# A nanobody against a phage tail assembly protein

The surface we are looking at is a largely helical face of a phage tail assembly protein from Alphaproteobacteria, with a hydrophobic patch in the middle and charged residues and loops around the edge. Our binder is a nanobody that covers it with both CDRs and framework.

Here is the target: MVLLSQPIERGEQVITKVQLREPRAGEMRGLSMVDVAKLDTDALVKLLPRISNPPLLAQEIEALRSCDLFALATEIANFLLPEGTRPESLPI

And here is the starting nanobody: EVQLVESGGGLVQAGGSLRLFCAASGFTDSNGIMAWLRQAPGKRREWVALINAEGGTEYADSVKDRFTISRDNAKNTVSLQMNSLKPEDTAIYFCARSYSGHGLLWGQGTQVTVSS

Predicted starting complex, target first:
Amino acid sequence: MVLLSQPIERGEQVITKVQLREPRAGEMRGLSMVDVAKLDTDALVKLLPRISNPPLLAQEIEALRSCDLFALATEIANFLLPEGTRPESLPI
Amino acid sequence: EVQLVESGGGLVQAGGSLRLFCAASGFTDSNGIMAWLRQAPGKRREWVALINAEGGTEYADSVKDRFTISRDNAKNTVSLQMNSLKPEDTAIYFCARSYSGHGLLWGQGTQVTVSS
């Protein structure tokens, strides 16, 4: 669960919290495993709509404050990286 | 070649203080966001603090008012002053930096152990 420092306003709806789930093979479809493992922004803009609740739009992700994007990226790292490791240490 | 190297970790009693440092080298941009994350054994990684190129800072609620992030753009370093340390702050602390075209880069980490 990620609490956004700047809520997303979607008309009358205000999104203050985003829950991510672990990506399944279907959510990784069409994405480079290397780009996702490195938390590449373009890859995250494609992945986050597939795994976020409420589902975030690409335009909303591109407009996130850096701290909010970093918080979401940290959650993705927790799904993808073995304990105590970093993106450059992945076996690829 | 780009590198991030953390230092300053160690063993400290609860209530004590430590200052972590992160030296960045080889980066060709000047506008990267720098940040600290941590991971305790068997726990999820959590972001701790970040600082943008203009000096704006953000903190996780769990460390707010106890930790202070700062950066020296001339030396391409970031530091984390950690005060009022608690056993739950025990973790490996990673320095991270955004780098245009390369995503988020991490250092190897430095261990902080807070004894009761």
């Amino acid at each position: 669960m990620v609490l956004l420092s700047q809520p997303i306003e979607r008309g009358e709806q205000v999104i203050t919290k985003v829950q991510l789930r672990e990506p399944r093979a279907g959510e990784m479809r069409g994405l480079s495993m290397v780009d996702v493992a490195k938390l590449d922004t373009d890859a995250l803009v494609k992945l986050l709509p597939r795994i976020s609740n409420p589902p975030l739009l690409a335009q909303e992700i591109e407009a996130l404050r850096s701290c909010d994007l970093f918080a979401l990226a940290t959650e993705i790292a927790n799904f993808l990286l073995p304990e105590g490791t970093r993106p450059e240490s992945l076996p690829i | 070649e780009v590198q991030l190297v953390e230092s300053g970790g160690g063993l400290v009693q609860a209530g004590g203080s430590l200052r972590l440092f992160c030296a960045a080298s080889g980066f060709t941009d000047s506008n990267g966001i720098m940040a600290w994350l941590r991971q305790a054994p068997g726990k999820r990684r959590e972001w701790v603090a970040l600082i943008n190129a203009e000096g704006g800072t953000e903190y996780a609620d769990s460390v707010k008012d106890r930790f202070t992030i700062s950066r020296d753009n001339a030396k391409n370093t970031v530091s984390l002053q950690m005060n009022s340390l608690k056993p739950e702050d025990t973790a490996i602390y990673f320095c991270a930096r955004s780098y245009s075209g390369h995503g988020l880069l991490w250092g190897q980490g430095t261990q902080v152990t807070v004894s009761s």

Numbering runs sequentially along each chain, without an antibody scheme. Every structure, and every gain, loss or tie in binding, is a computational estimate rather than a measurement. We build each variant on the best design so far, which I will call the reference. Substitutions are always in the binder.

## CDR1, CDR2 and the helical face

We begin with A35F and L105K. In CDR1, A35 rests on the target's F70, while L105 in CDR3 only grazes the target's E88. Our model estimates that the pair greatly diminishes binding. It finds no reliable pose, so we have no new contacts to inspect. Phenylalanine may be too large for the space against F70, but the lysine could also be responsible.

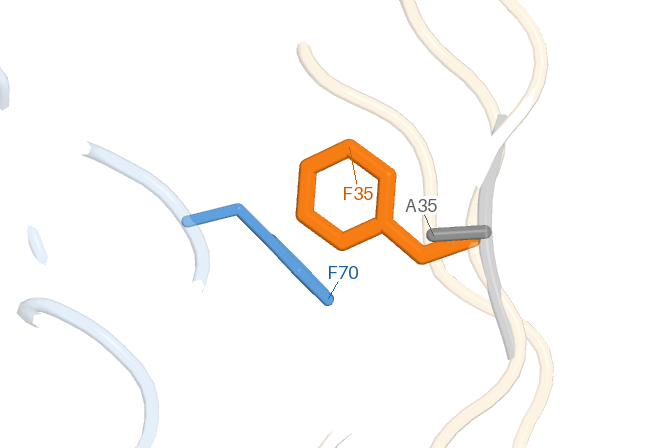
A35F overlaid on the reference pose beside target F70, with the old side chain gray, the new one orange and target residues blue. Dashes in these pictures mark polar contacts in a single prediction; a bond that most other predictions lack is treated as absent in the text.

Next come A53S and E58D in CDR2. A53 has no stable contact, whereas E58 forms a salt bridge with the target's R65 and lies against its C67. Modeling suggests that the binder loses much of its affinity, and its placement becomes uncertain. Aspartate keeps the charge but is one carbon shorter, so reach may matter, although A53S clouds that reading.

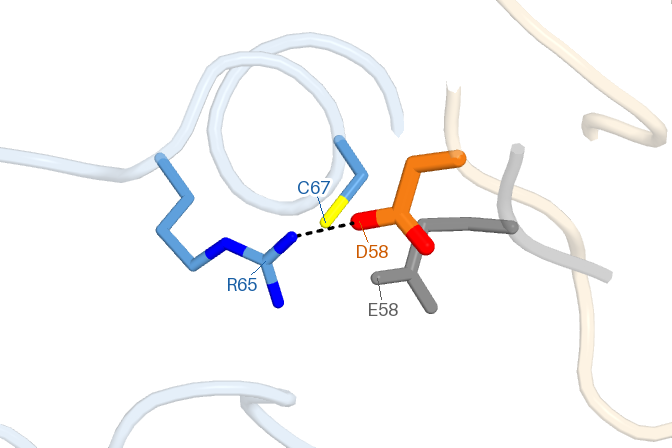
E58D with target R65 and C67.

Now take N52T, E54L and E58N. Of the three original residues, only E58 consistently touches the target, at R65 and C67. This variant is predicted to bind far more weakly than the reference. No convincing pose emerges. Asparagine cannot form the salt bridge, which is one plausible cause among three changes.

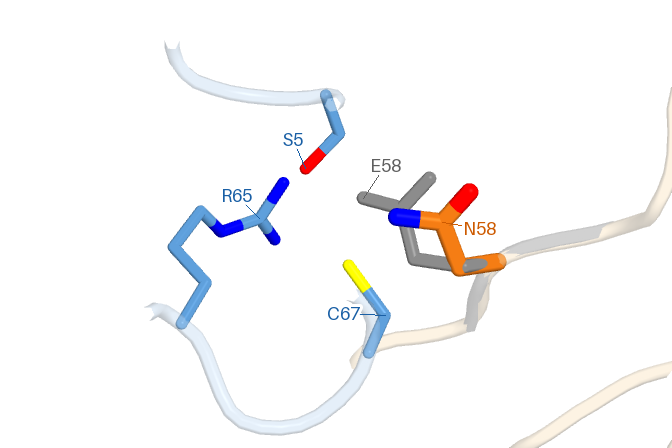
E58N overlaid on the reference pose near target R65 and C67.

L50N and G103L alter two different loops. L50 sits against the target's C67 and F70, and G103 brushes its K38, L39 and D40. With these introduced, predicted affinity falls, and the model cannot settle on a pose. Asparagine puts a polar group on a hydrophobic patch, and leucine adds bulk where there was no side chain. Either could be costly.

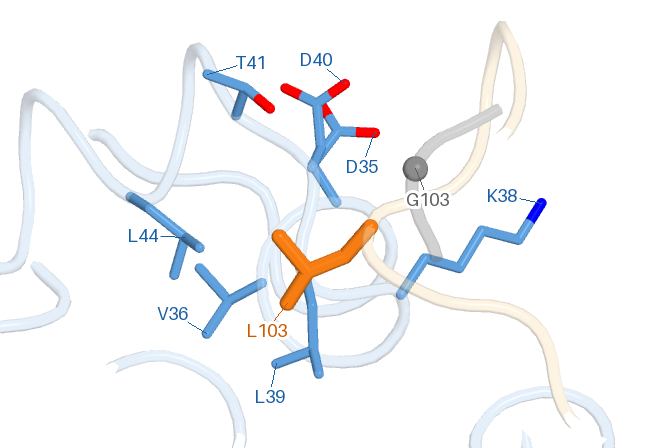
G103L overlaid on the reference pose near target K38, L39 and D40.

Then we have I33H, A35M and L105Y. I33 leans on the target's S66, A35 meets its F70, and L105 skims its E88. By the prediction, the binder may well bind much less avidly. There is no dependable pose. Crowding at position 35 is again a possibility, though methionine has not been tested alone.

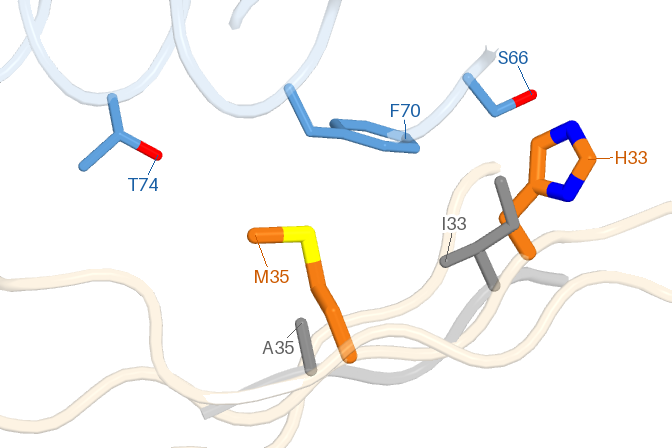
I33H and A35M with target S66, F70 and T74.

## CDR3 and the neighboring loops

S100R changes a single CDR3 residue, a serine with no steady target contact. Our model estimates that it sharply diminishes binding, leaving no trustworthy pose. The contacts do not explain this loss.

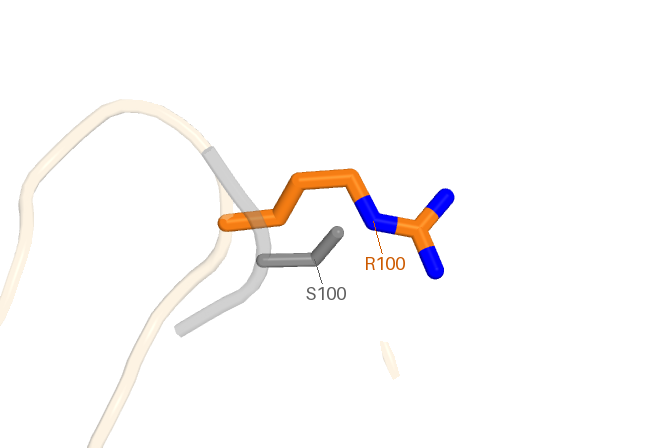
S100R overlaid on the reference pose, with no target residue close enough to draw.

Consider M34W, N52T and E58L. Neither M34 nor N52 holds a regular contact, while E58 pairs with the target's R65. Modeling suggests a large loss of affinity, with no well-defined pose. Leucine removes the charge that complements R65. Tryptophan might also disturb the nanobody's own core, into which position 34 usually points.

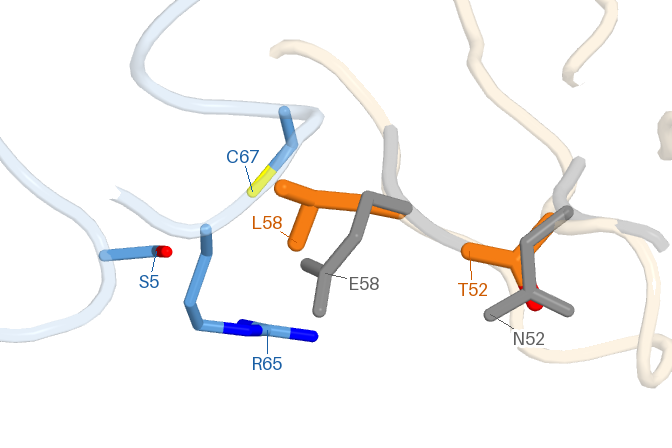
E58L and N52T overlaid on the reference pose near target R65 and C67.

Back in CDR3, we have L104Y. The leucine makes a backbone-to-backbone hydrogen bond with the target's K38 and nestles against its L39 and F70. This variant is predicted to bind more strongly, and it becomes the reference. Tyrosine keeps all those contacts, and its ring may cover the hydrophobic patch more fully. The gain comes even though binder L37 loses touch with target T74, and binder R45 loses its hydrogen bond to the backbone of target A77.

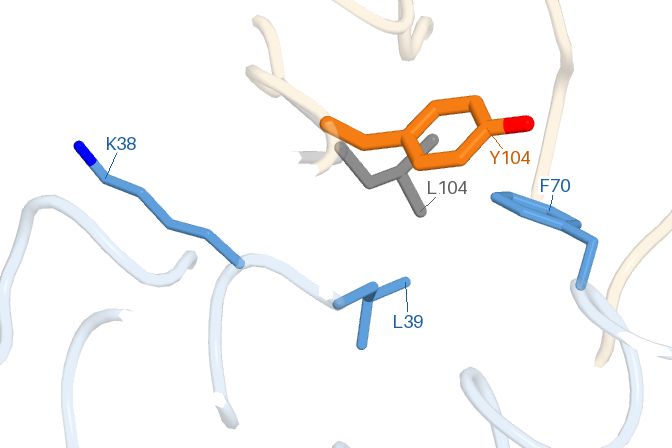
L104Y with target K38, L39 and F70.

With Y104 in place, we turn to A35I, L50W and G103R. A35 contacts the target's F70, L50 its S66 and F70, and G103 lightly touches its K38 to D40 stretch. With these introduced, computed affinity falls steeply, and no pose is convincing. All three residues grow, so overpacking is a reasonable guess.

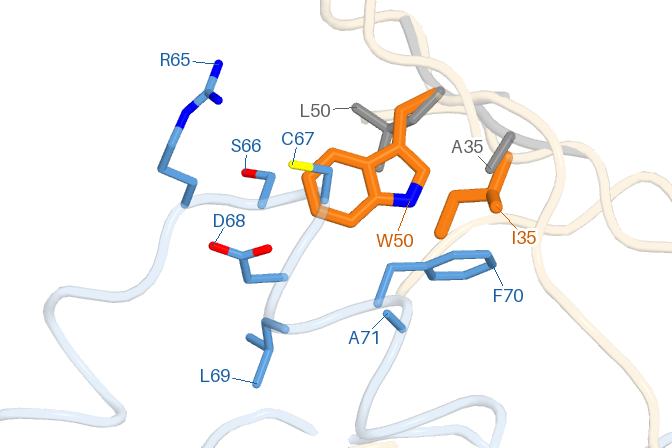
L50W and A35I overlaid on the reference pose near target S66, C67 and F70.

L50R, G103D and L105I revisit two of those sites, L50 on the target's S66 and F70 and G103 beside its K38 to D40 stretch. L105 just reaches the target's K38 and E88. The model predicts that this binder may well bind far less avidly, and cannot place it reliably. Arginine brings charge to a hydrophobic patch, and aspartate could repel the target's D40, but we cannot separate the effects.

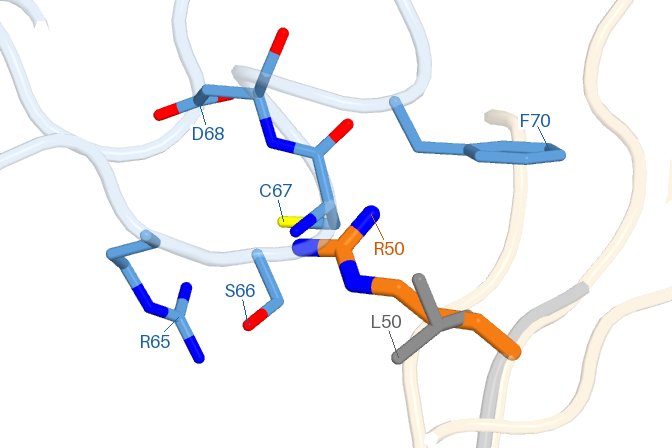
L50R overlaid on the reference pose near target R65, S66, C67 and F70.

## CDR3 and the target's K38 region

We now apply S100R to the reference carrying Y104, where the serine still has no stable partner. Our model estimates that binding is essentially unchanged, so the reference stays. The arginine finds no steady contact either. Notice that this same substitution was very costly in the starting design: its predicted effect depends on the surrounding sequence.

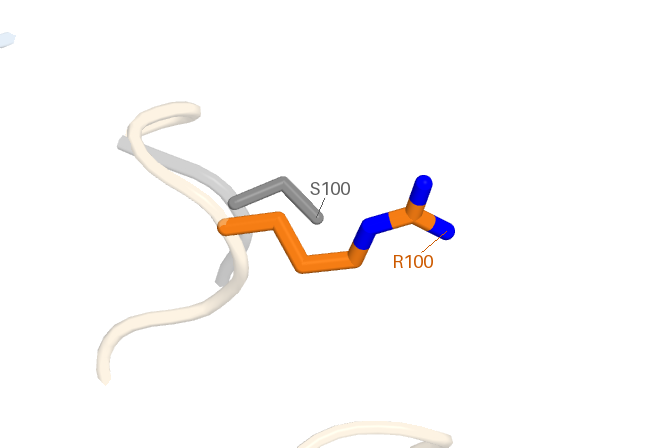
S100R, with no target residue near enough to be shown.

Next door are G101S and H102R. G101 grazes the target's D40, and H102 its K38 and D40. Modeling suggests that the binder retains about the same affinity, and neither change is kept. Serine makes no lasting contact, and arginine only brushes the target's D35 and D40, apparently too loosely for its charge to help.

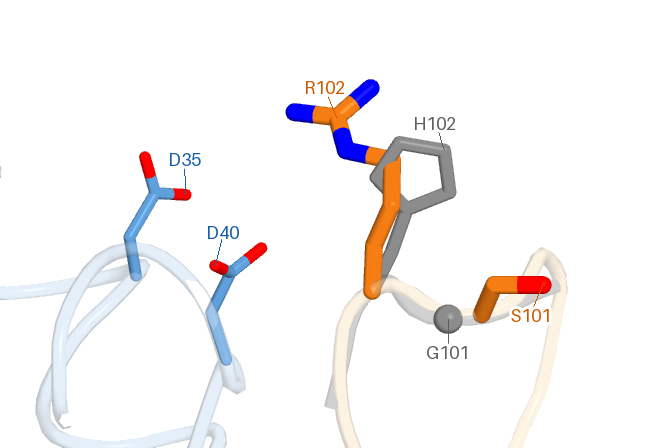
H102R and G101S with target D35 and D40.

Now S100R is paired with L105F. S100 has no regular contact, and L105 only skims the target's K38 and E88. This variant is predicted to bind more strongly, and both substitutions enter the reference. R100 still has no partner, but F105 packs against the target's K38, plausibly along the lysine's hydrocarbon stem. Since S100R alone was neutral in this background, phenylalanine is the likely contributor, by itself or together with the arginine.

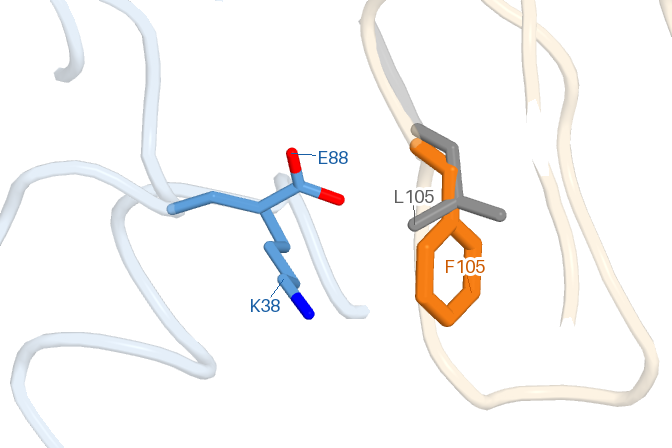
L105F with target K38 and E88.

A96V changes an alanine that, in this reference, makes only slight contact with the target's F70. With it introduced, predicted affinity holds steady, and the reference stands. Valine does pack against F70, so there seems to be room, but the closer contact brings no clear benefit.

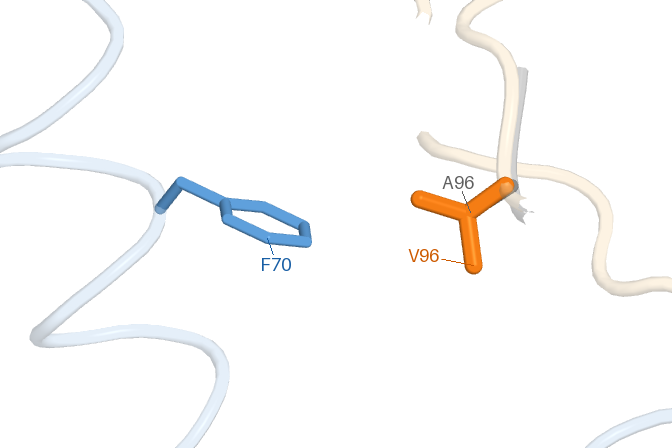
A96V with target F70.

We then combine A96V with Y99I and Y104Q. A96 grazes the target's F70, Y99 has no stable contact, and Y104 bonds to the backbone of its K38 while covering its L39 and F70. With these substitutions, the binder is predicted to bind more avidly, and all three are carried forward.

V96 packs on F70 and I99 brushes the target's D40. Q104 keeps the K38 bond and the L39 contact but leaves F70. The striking change is at binder R100, which now lies against the target's T41 and forms salt bridges with its D42 and E62. Meanwhile, binder Q39 loses its contacts with target E83 and G84. I would infer that CDR3 settles differently and lets the arginine engage, though no single substitution can take the credit.

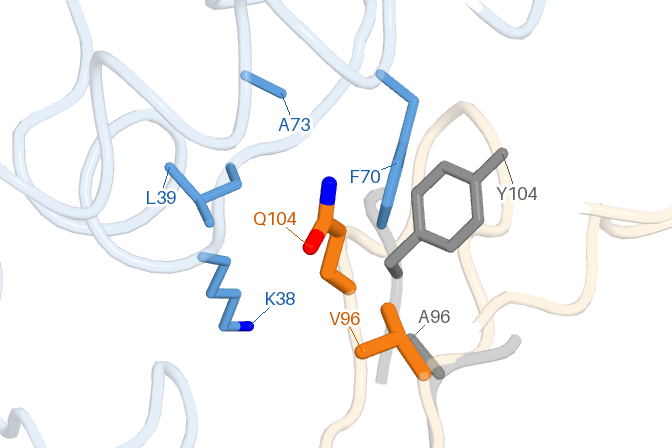
Y104Q and A96V with target K38, L39, F70 and A73.

I33T and Q104Y act on this new reference, where I33 lightly touches the target's S66 and Q104 meets its K38 and L39. Our model estimates that they diminish binding, so neither is kept. T33 has no steady contact. Y104 regains F70 and binder Q39 recovers target E83 and G84, but R100 loses T41 and both salt bridges. Tyrosine, helpful earlier, may favor an arrangement that keeps R100 away from its partners, although I33T could contribute.

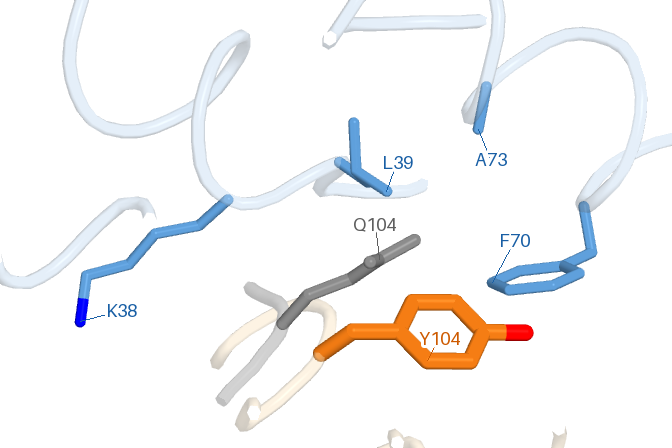
Q104Y with target K38, L39, F70 and A73.

## The interface as a whole

The best design overall carries A96V, Y99I, S100R, L104Q and L105F, all in CDR3. It is predicted to bind far better than the start, with moderate confidence in the modeled interface.

Its sequence is: EVQLVESGGGLVQAGGSLRLFCAASGFTDSNGIMAWLRQAPGKRREWVALINAEGGTEYADSVKDRFTISRDNAKNTVSLQMNSLKPEDTAIYFCVRSIRGHGQFWGQGTQVTVSS

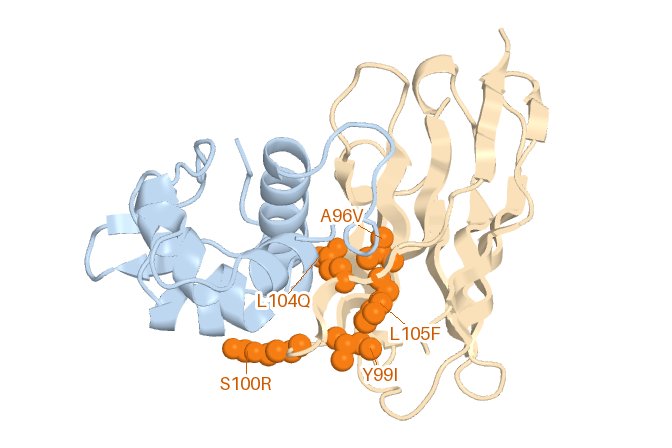
The final complex, with the target pale blue, the binder pale orange and the side chains that differ from the start as orange spheres.

So what does this target want? The predictions favor hydrophobic cover for its F70: a small residue at binder position 35, leucine at 50, valine or alanine at 96, and the framework's W47. Around that center they favor complementary charges, with binder E58 facing target R65, R44 facing E75, and R100 facing D42 and E62.

Backbone hydrogen bonds complete the interface. Binder residues 101 to 103 bond through their backbone to target D40, and Q104 to target K38. Glutamine at 104 accompanies the engaged R100, and phenylalanine at 105 appears helpful, although its K38 contact does not persist in the final model. The framework's R45 and W106, never varied here, hold the target's stretch from A77 to P87.

The predictions argue against bulk at 35, polar or oversized residues at 50, replacing G103, and shortening or neutralizing E58. Each of those warnings comes from combined substitutions, so treat them as tentative. Above all, the predictions favor judging CDR3 as a whole, because an arginine that reaches nothing in one version of the loop can form salt bridges in another.